Scientist: How does the starting minibinder sit on its target, the small ribosomal subunit protein bS6?

The target sequence is: MEVRNYETVFIVTPVLNEGQVQETVEKFTQVLKENSADILSTEAWGLRKLAYPIQKKTTGYYFCLEFTGSGNIVDVLELAYRRDERIIRFLTTVLDKHAVDYNRRRRNGEMNQQKAAKETEAVAQ

The starting design is: RLRLLRAFERYIAYLRRRSPQLRRAVARIMAARDLDEALEIVEREGRGITLSVALDMLEYGVELRQ

Structure prediction before any mutation:
Amino acid sequence: MEVRNYETVFIVTPVLNEGQVQETVEKFTQVLKENSADILSTEAWGLRKLAYPIQKKTTGYYFCLEFTGSGNIVDVLELAYRRDERIIRFLTTVLDKHAVDYNRRRRNGEMNQQKAAKETEAVAQ
Amino acid sequence: RLRLLRAFERYIAYLRRRSPQLRRAVARIMAARDLDEALEIVEREGRGITLSVALDMLEYGVELRQ
């Protein structure tokens, strides 16, 4: 029953269009929500190179979710990743209090200059 | 800008102080060619390093070396 802080990165196949990528990200945010996790942030890290080809791809769309949860949430999430052909790689880590503090500072504007423009556009819709 | 770098540097100092293994992992991540390599280092030997800071190490580490 202990609640823990996690960070997960997953890489979405580059052959998807923007709507399909958004649908993919929404699937995994919903997996977390349905398992009682609280999502603290969602970040798009963009299209980036892979260190080596994975499934013959050399790039992928990187996304990072920070969340809190308990029980076997990570096992549930990672099983969902493994069963989804759109996810070419993933990694989940547990965060200590110092990591949580750094991520909070990162999120609250110390690293967030680029995201302010995107948030303004989203609100306008 | 300066405040972002200070928070980053403090967290890096904490990681390097936490253990010799993390100190080596930080150095290797800062020398990584891309994010995927940096994340592999976190997975194999950088337990306790966040994935977000690994990205920041690549972006700010290059700036710090220049």

Colleague: All the structures and binding effects here are computed, not measured. The binder's first helix lays F8, Y11 and Y14 against a target helix bearing H98, A99 and Y102. From its third helix, L35 and L39 rest on target Y62, while D36 and E40 form salt bridges with target R89. Its fourth helix spans the target's strands and helix: L51 and S52 hydrogen-bond to target E7, and D56 reaches target Y102 and R106.

Scientist: What happens with R3Y, in the binder's opening loop, together with S52D in its fourth helix?

Colleague: The pair is predicted to impair binding. R3 has no steady partner, and Y3 only brushes the target. D52 keeps the backbone hydrogen bond to target E7 and gains a salt bridge with target R106, but loses serine's side-chain bond and puts negative charge near the target's E7, E43 and E66. The pose shifts, and binder F8 leaves target Y102. Repulsion is a plausible cause, though this step doesn't separate the two replacements.

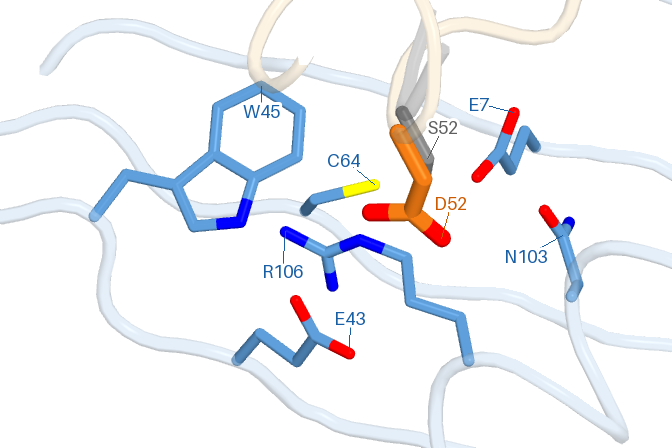
S52D is shown with the old side chain in gray, the new one in orange, and target residues including E7, E43 and R106 in blue. Dashes in these pictures mark polar contacts in a single prediction; the discussion ignores those that don't recur across predictions.

Scientist: And L55I, further along the fourth helix?

Colleague: Predicted binding is about the same. Leucine and isoleucine both lie against target W45, so that contact seems to tolerate a change in branching. L55 stays.

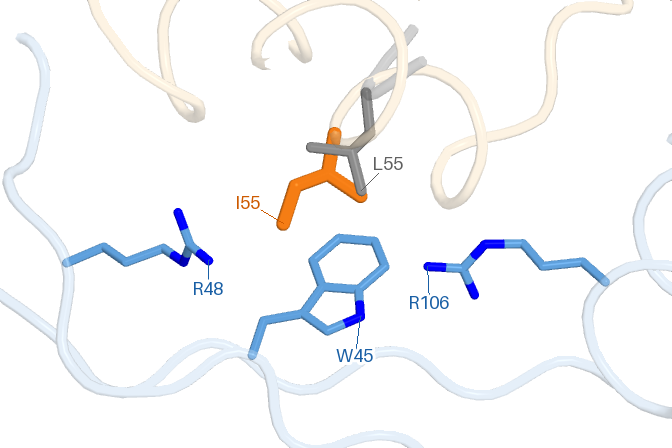
L55I is shown beside target W45, R48 and R106.

Scientist: What does S52I do by itself?

Colleague: That variant is predicted to bind far more weakly. It has no reliable pose, so its contacts can't be read. Isoleucine lacks the hydroxyl with which serine bonds to target E7, and its bulk may fit poorly in this polar spot.

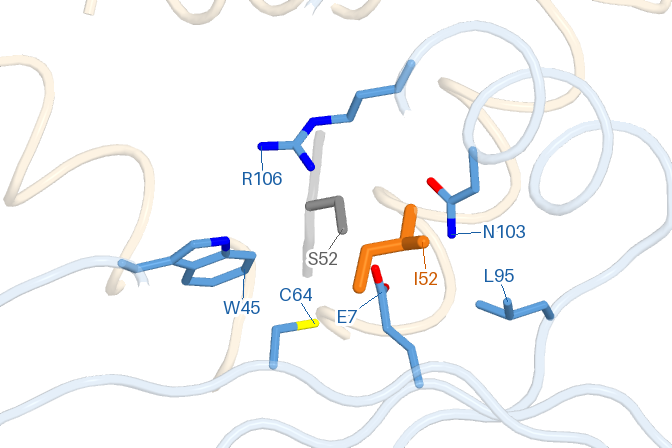
S52I is laid onto the earlier design's pose, near target E7, N103 and R106.

Scientist: How about Y11F in the first helix, with D34V in the loop before the third?

Colleague: Together they are predicted to impair binding severely. In the starting design, Y11 rests on target H98, A99 and Y102, while D34 only grazes target L50 and A51. The variant can't be placed with confidence, and either replacement could be responsible.

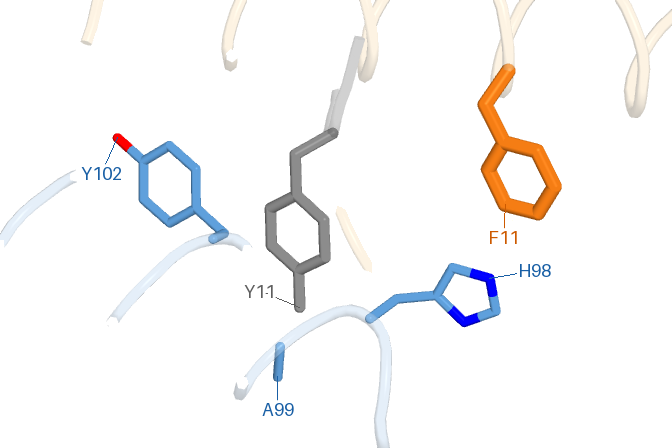
Y11F is overlaid on the earlier pose, with target H98, A99 and Y102.

Scientist: What if D34L is paired with L39N, in the third helix?

Colleague: Much weaker binding is predicted, again without a dependable pose. Asparagine puts a polar amide where leucine lies against target Y62, which could spoil a hydrophobic contact. Its effect can't be separated from that of D34L.

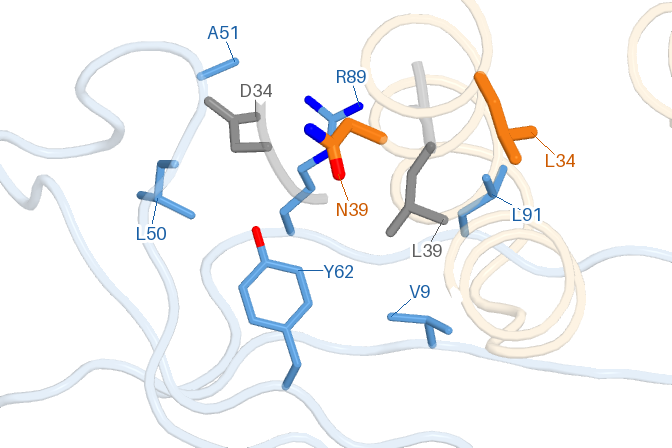
L39N and D34L are laid onto the earlier pose, near target V9, L50, A51 and Y62.

Scientist: And D34M alone?

Colleague: This too is predicted to impair binding greatly, and no clear pose emerges. D34's slight contact with the target doesn't explain it. An aspartate just before a helix often caps that helix, so D34 may support the binder's own fold. That inference also fits the steps containing valine and leucine here.

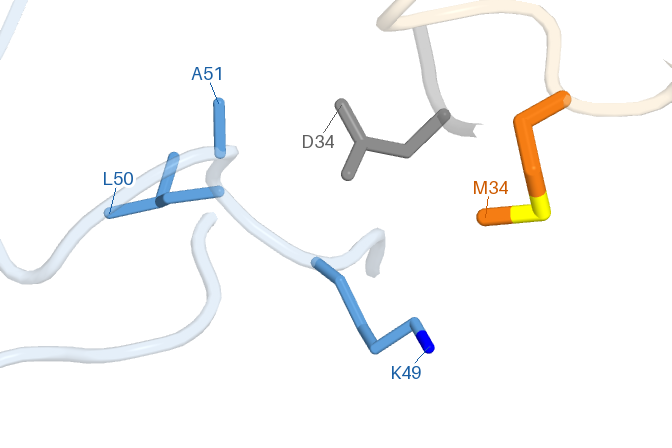
D34M is overlaid on the earlier pose, beside target K49, L50 and A51.

Scientist: What comes of L51K with S52F, at the start of the fourth helix?

Colleague: The design is predicted to bind far more weakly, and its placement is uncertain. L51 normally nestles against target E7, T8, V9, L91 and T93, a partly hydrophobic patch where burying lysine could be costly. Phenylalanine also removes the serine hydroxyl that bonds to target E7. Either change might be enough.

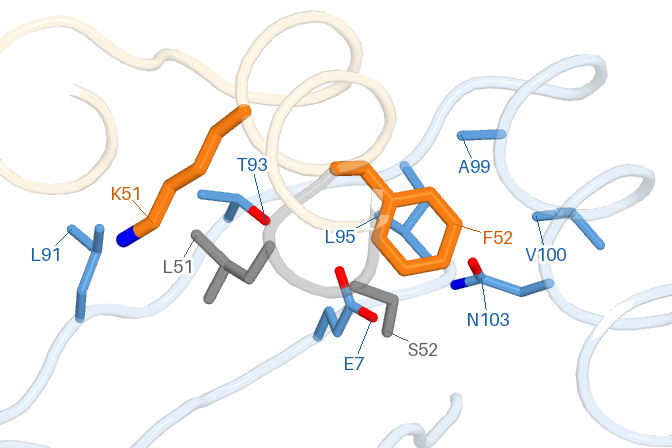
L51K and S52F are laid onto the earlier pose, with target E7, L91, T93 and N103.

Scientist: How do E37D in the third helix and D56N in the fourth fare?

Colleague: They are predicted to impair binding. Binder position 37 just skims target A51 either way. N56 keeps the hydrogen bond to target Y102 and meets target M111, but the neutral amide loses aspartate's salt bridge with target R106. Binder E40 also loses its bridge to target R89. The missing charge pairs may explain the result, though neither replacement is isolated.

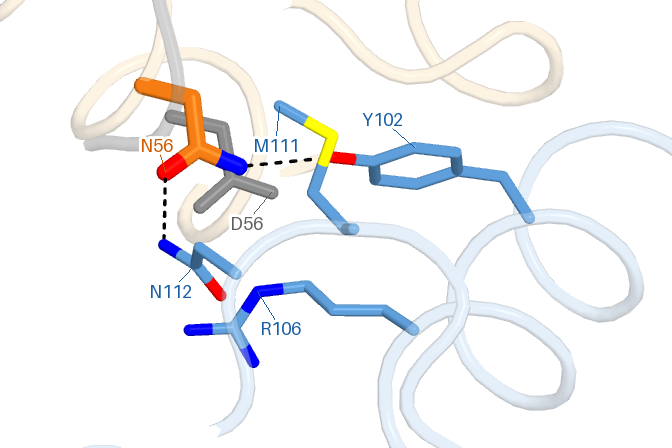
D56N is shown with target Y102, R106 and M111.

Scientist: What about F8L, in the first helix?

Colleague: It leaves predicted binding essentially unchanged. Leucine still touches target Y102, and binder L4 and A7 now lean on that ring too, perhaps making up for the smaller side chain. F8 is retained.

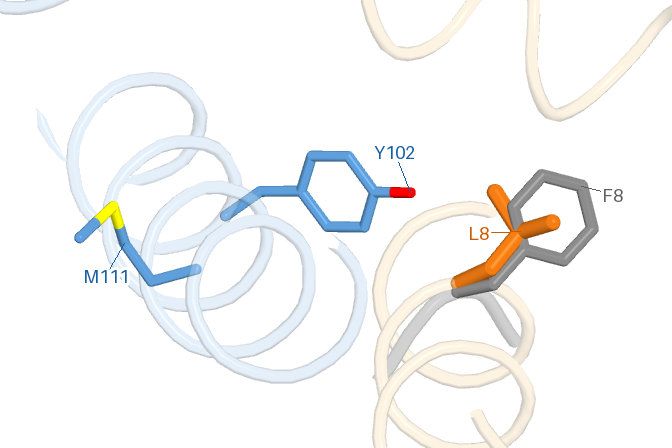
F8L is shown next to target Y102 and M111.

Scientist: And R18E in the first helix, combined with L55K?

Colleague: The variant is predicted to bind about as tightly as before. E18 gives up arginine's salt bridge with target D96. K55 still lies on target W45, though near the like charges of target R48 and R106. A new hydrogen bond from binder S52 to target N103 may compensate, or these charges may matter little. The starting design remains the best design so far.

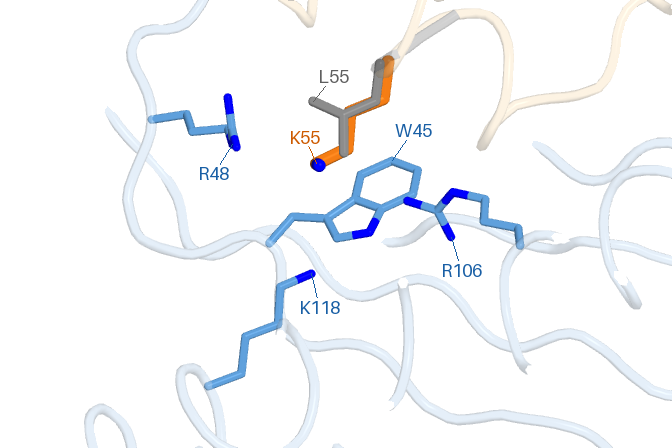
L55K is shown among target W45, R48, R106 and K118.

Scientist: What does T50R do, in the loop leading into the fourth helix?

Colleague: It is predicted to impair binding. Arginine keeps threonine's contacts with target L95 and A99, and adds a salt bridge with target E7 and a hydrogen bond to target N103. Those gains don't explain the outcome. Binder S52 trades its contact with target R106 for one with W45, so the long side chain may disturb its neighbors.

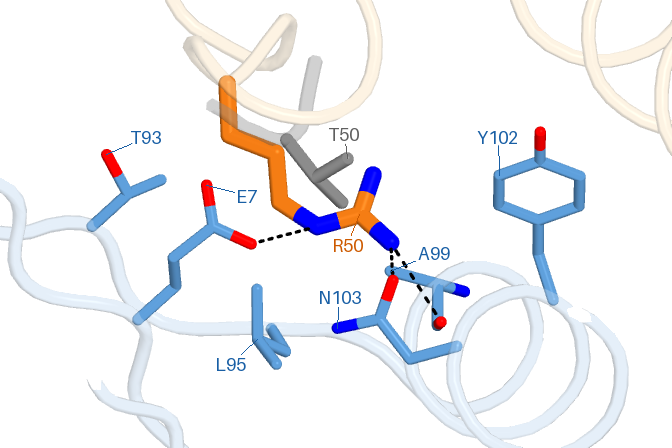
T50R is shown with target E7, L95, A99 and N103.

Scientist: How about L4H, in the opening loop?

Colleague: This design is predicted to bind much more tightly. Leucine only grazes target G109, whereas histidine hydrogen-bonds to target Y102 and lies against both Y102 and R106. A compact polar ring seems well suited to this tyrosine and arginine, offering a flat surface as well as a hydrogen bond. L4H is carried forward in the best design so far.

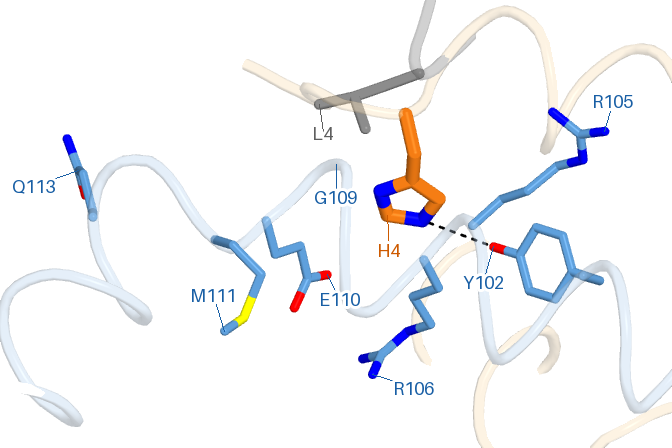
L4H is shown near target Y102, R105, R106 and G109.

Scientist: With H4 in place, what is the effect of D56M?

Colleague: Binding is predicted to be far weaker. Methionine loses both the hydrogen bond to target Y102 and the salt bridge with target R106. Binder H4 also loses its hold on Y102, which suggests that D56 helps organize the site the histidine uses.

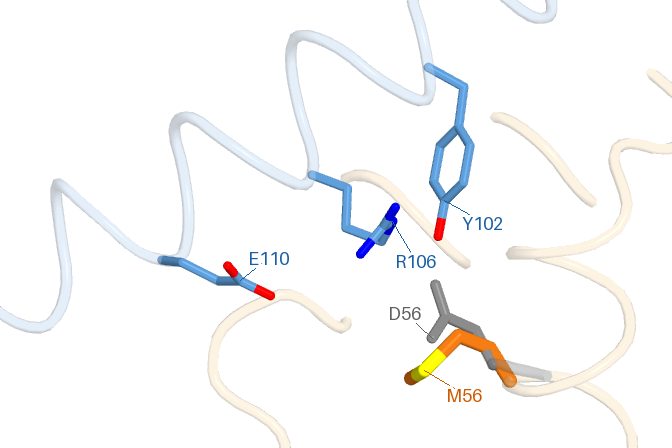
D56M is shown with target Y102, R106 and E110.

Scientist: What about P20A in the second helix, along with V53A in the fourth?

Colleague: The pair is predicted to improve binding. Binder position 20 has no steady target contact before or after, position 53 touches target Y102 either way, and binder R3 moves from target N112 to Q113. These contacts explain little. Alanine favors helices more than proline or valine does, so the fold may be steadier, but neither replacement can take the credit alone. Both join the best design so far.

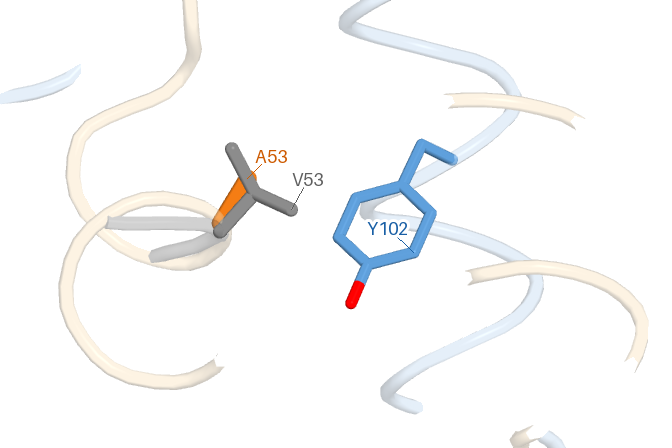
V53A is shown against target Y102.

Scientist: And L55F?

Colleague: That replacement is predicted to impair binding. Phenylalanine keeps the contact with target W45 and adds one with target R48, so no lost contact accounts for it. Since isoleucine is tolerated here, as is lysine in a paired step, the rigid ring may simply fit less comfortably.

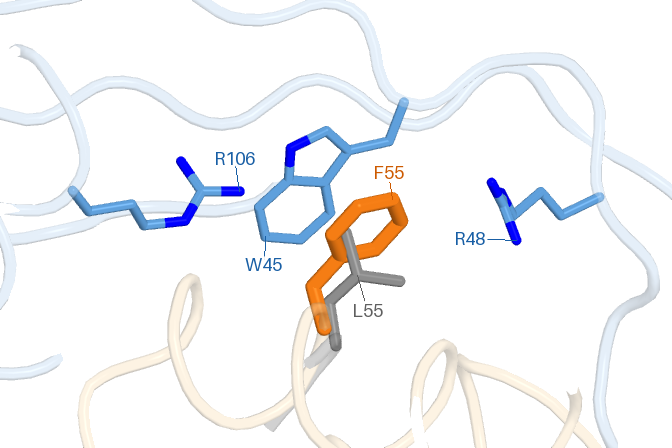
L55F is shown beside target W45, R48 and R106.

Scientist: What follows from D56P?

Colleague: The variant is predicted to bind more weakly. Proline only brushes target Y102 and R106, without aspartate's hydrogen bond or salt bridge, and binder H4 again lets go of Y102. Proline may strain the helix too, but what the asparagine, methionine and proline variants share is the loss of the charge pair with target R106.

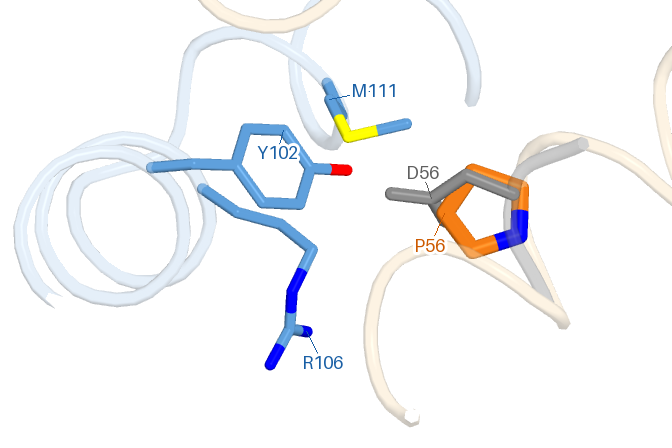
D56P is shown with target Y102, R106 and M111.

Scientist: How does L51F compare?

Colleague: It makes no real difference to predicted binding. Phenylalanine keeps the backbone hydrogen bond to target E7 and covers much the same patch, including target V9, L91 and T93. The site appears to accept either large hydrophobic side chain. L51 stays.

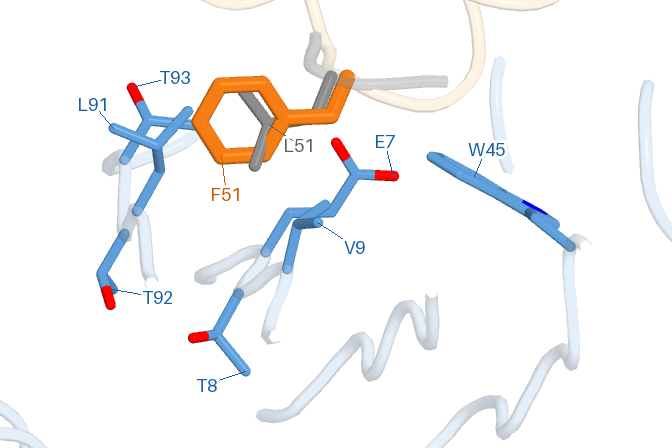
L51F is shown over target E7, V9, L91 and T93.

Scientist: And L39K, in the third helix?

Colleague: Lysine there is predicted to impair binding sharply. In the best design so far, L39 sits against target V9 and Y62. K39 leaves them for target L91 and R89, bringing its positive charge close to the arginine's. Lost hydrophobic packing and repulsion probably both contribute.

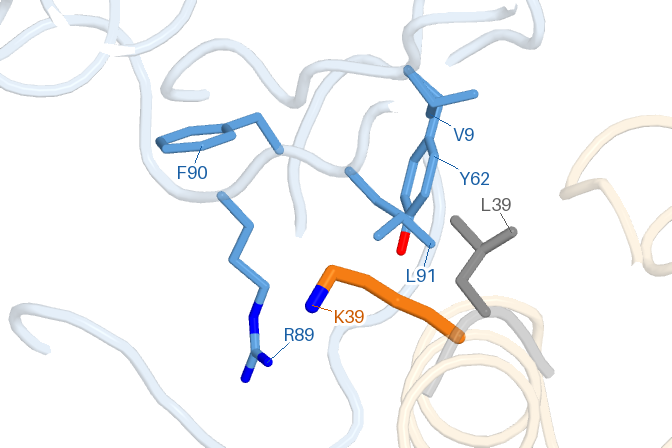
L39K is shown among target V9, Y62, R89 and L91.

Scientist: What happens with T50S?

Colleague: It is predicted to improve binding, and it is kept. At this stage threonine touches target L95, A99 and N103 and hydrogen-bonds to N103. Serine retains that bond and the A99 contact while adding a hydrogen bond to target E7. Elsewhere, binder Y14 gains a bond to target D96, and binder L51 loses touch with target L91. Removing the methyl group may let the hydroxyl reach both of its polar partners.

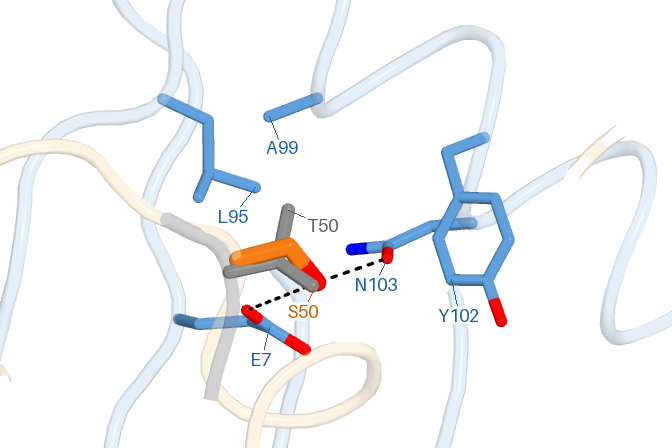
T50S is shown with target E7, L95, A99 and N103.

Scientist: Which design comes out best overall?

Colleague: The one carrying L4H, P20A, T50S and V53A, which is predicted to bind far more tightly than the starting design, with a confidently modelled interface.

Its sequence is: RLRHLRAFERYIAYLRRRSAQLRRAVARIMAARDLDEALEIVEREGRGISLSAALDMLEYGVELRQ

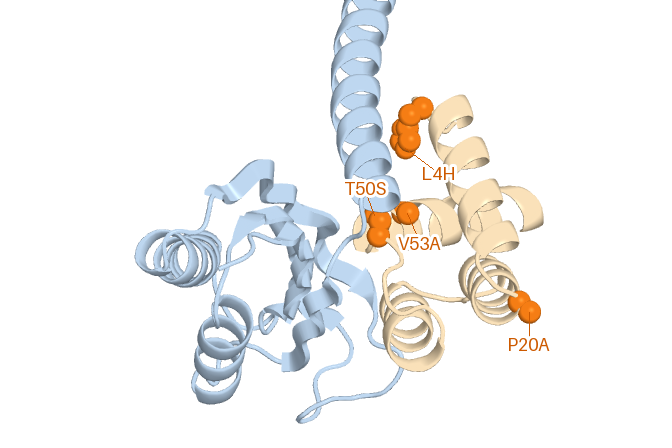
The whole final complex is shown with the target in pale blue, the binder in pale orange, and the side chains that differ from the start as orange spheres.

Scientist: So what does this target want from a binder?

Colleague: The predictions favor two polar anchors. Around target Y102 and R106, they favor histidine at binder position 4 and aspartate at 56, with F8 and Y11 packed alongside, although leucine serves about as well at 8. Around target E7, they favor small hydroxyl-bearing side chains, with serine at both 50 and 52.

Against the target's strands, the predictions favor hydrophobic binder residues: leucine or phenylalanine at 51, leucine at 39, and leucine or isoleucine at 55. Alanines at 20 and 53 are favored as a pair, and aspartate at 34 is worth keeping despite its slight contact with the target.

They disfavor hydrophobic replacements at 34, lysine at 39, arginine at 50, bulk and possibly negative charge at 52, phenylalanine at 55, and losing the negative charge at 56.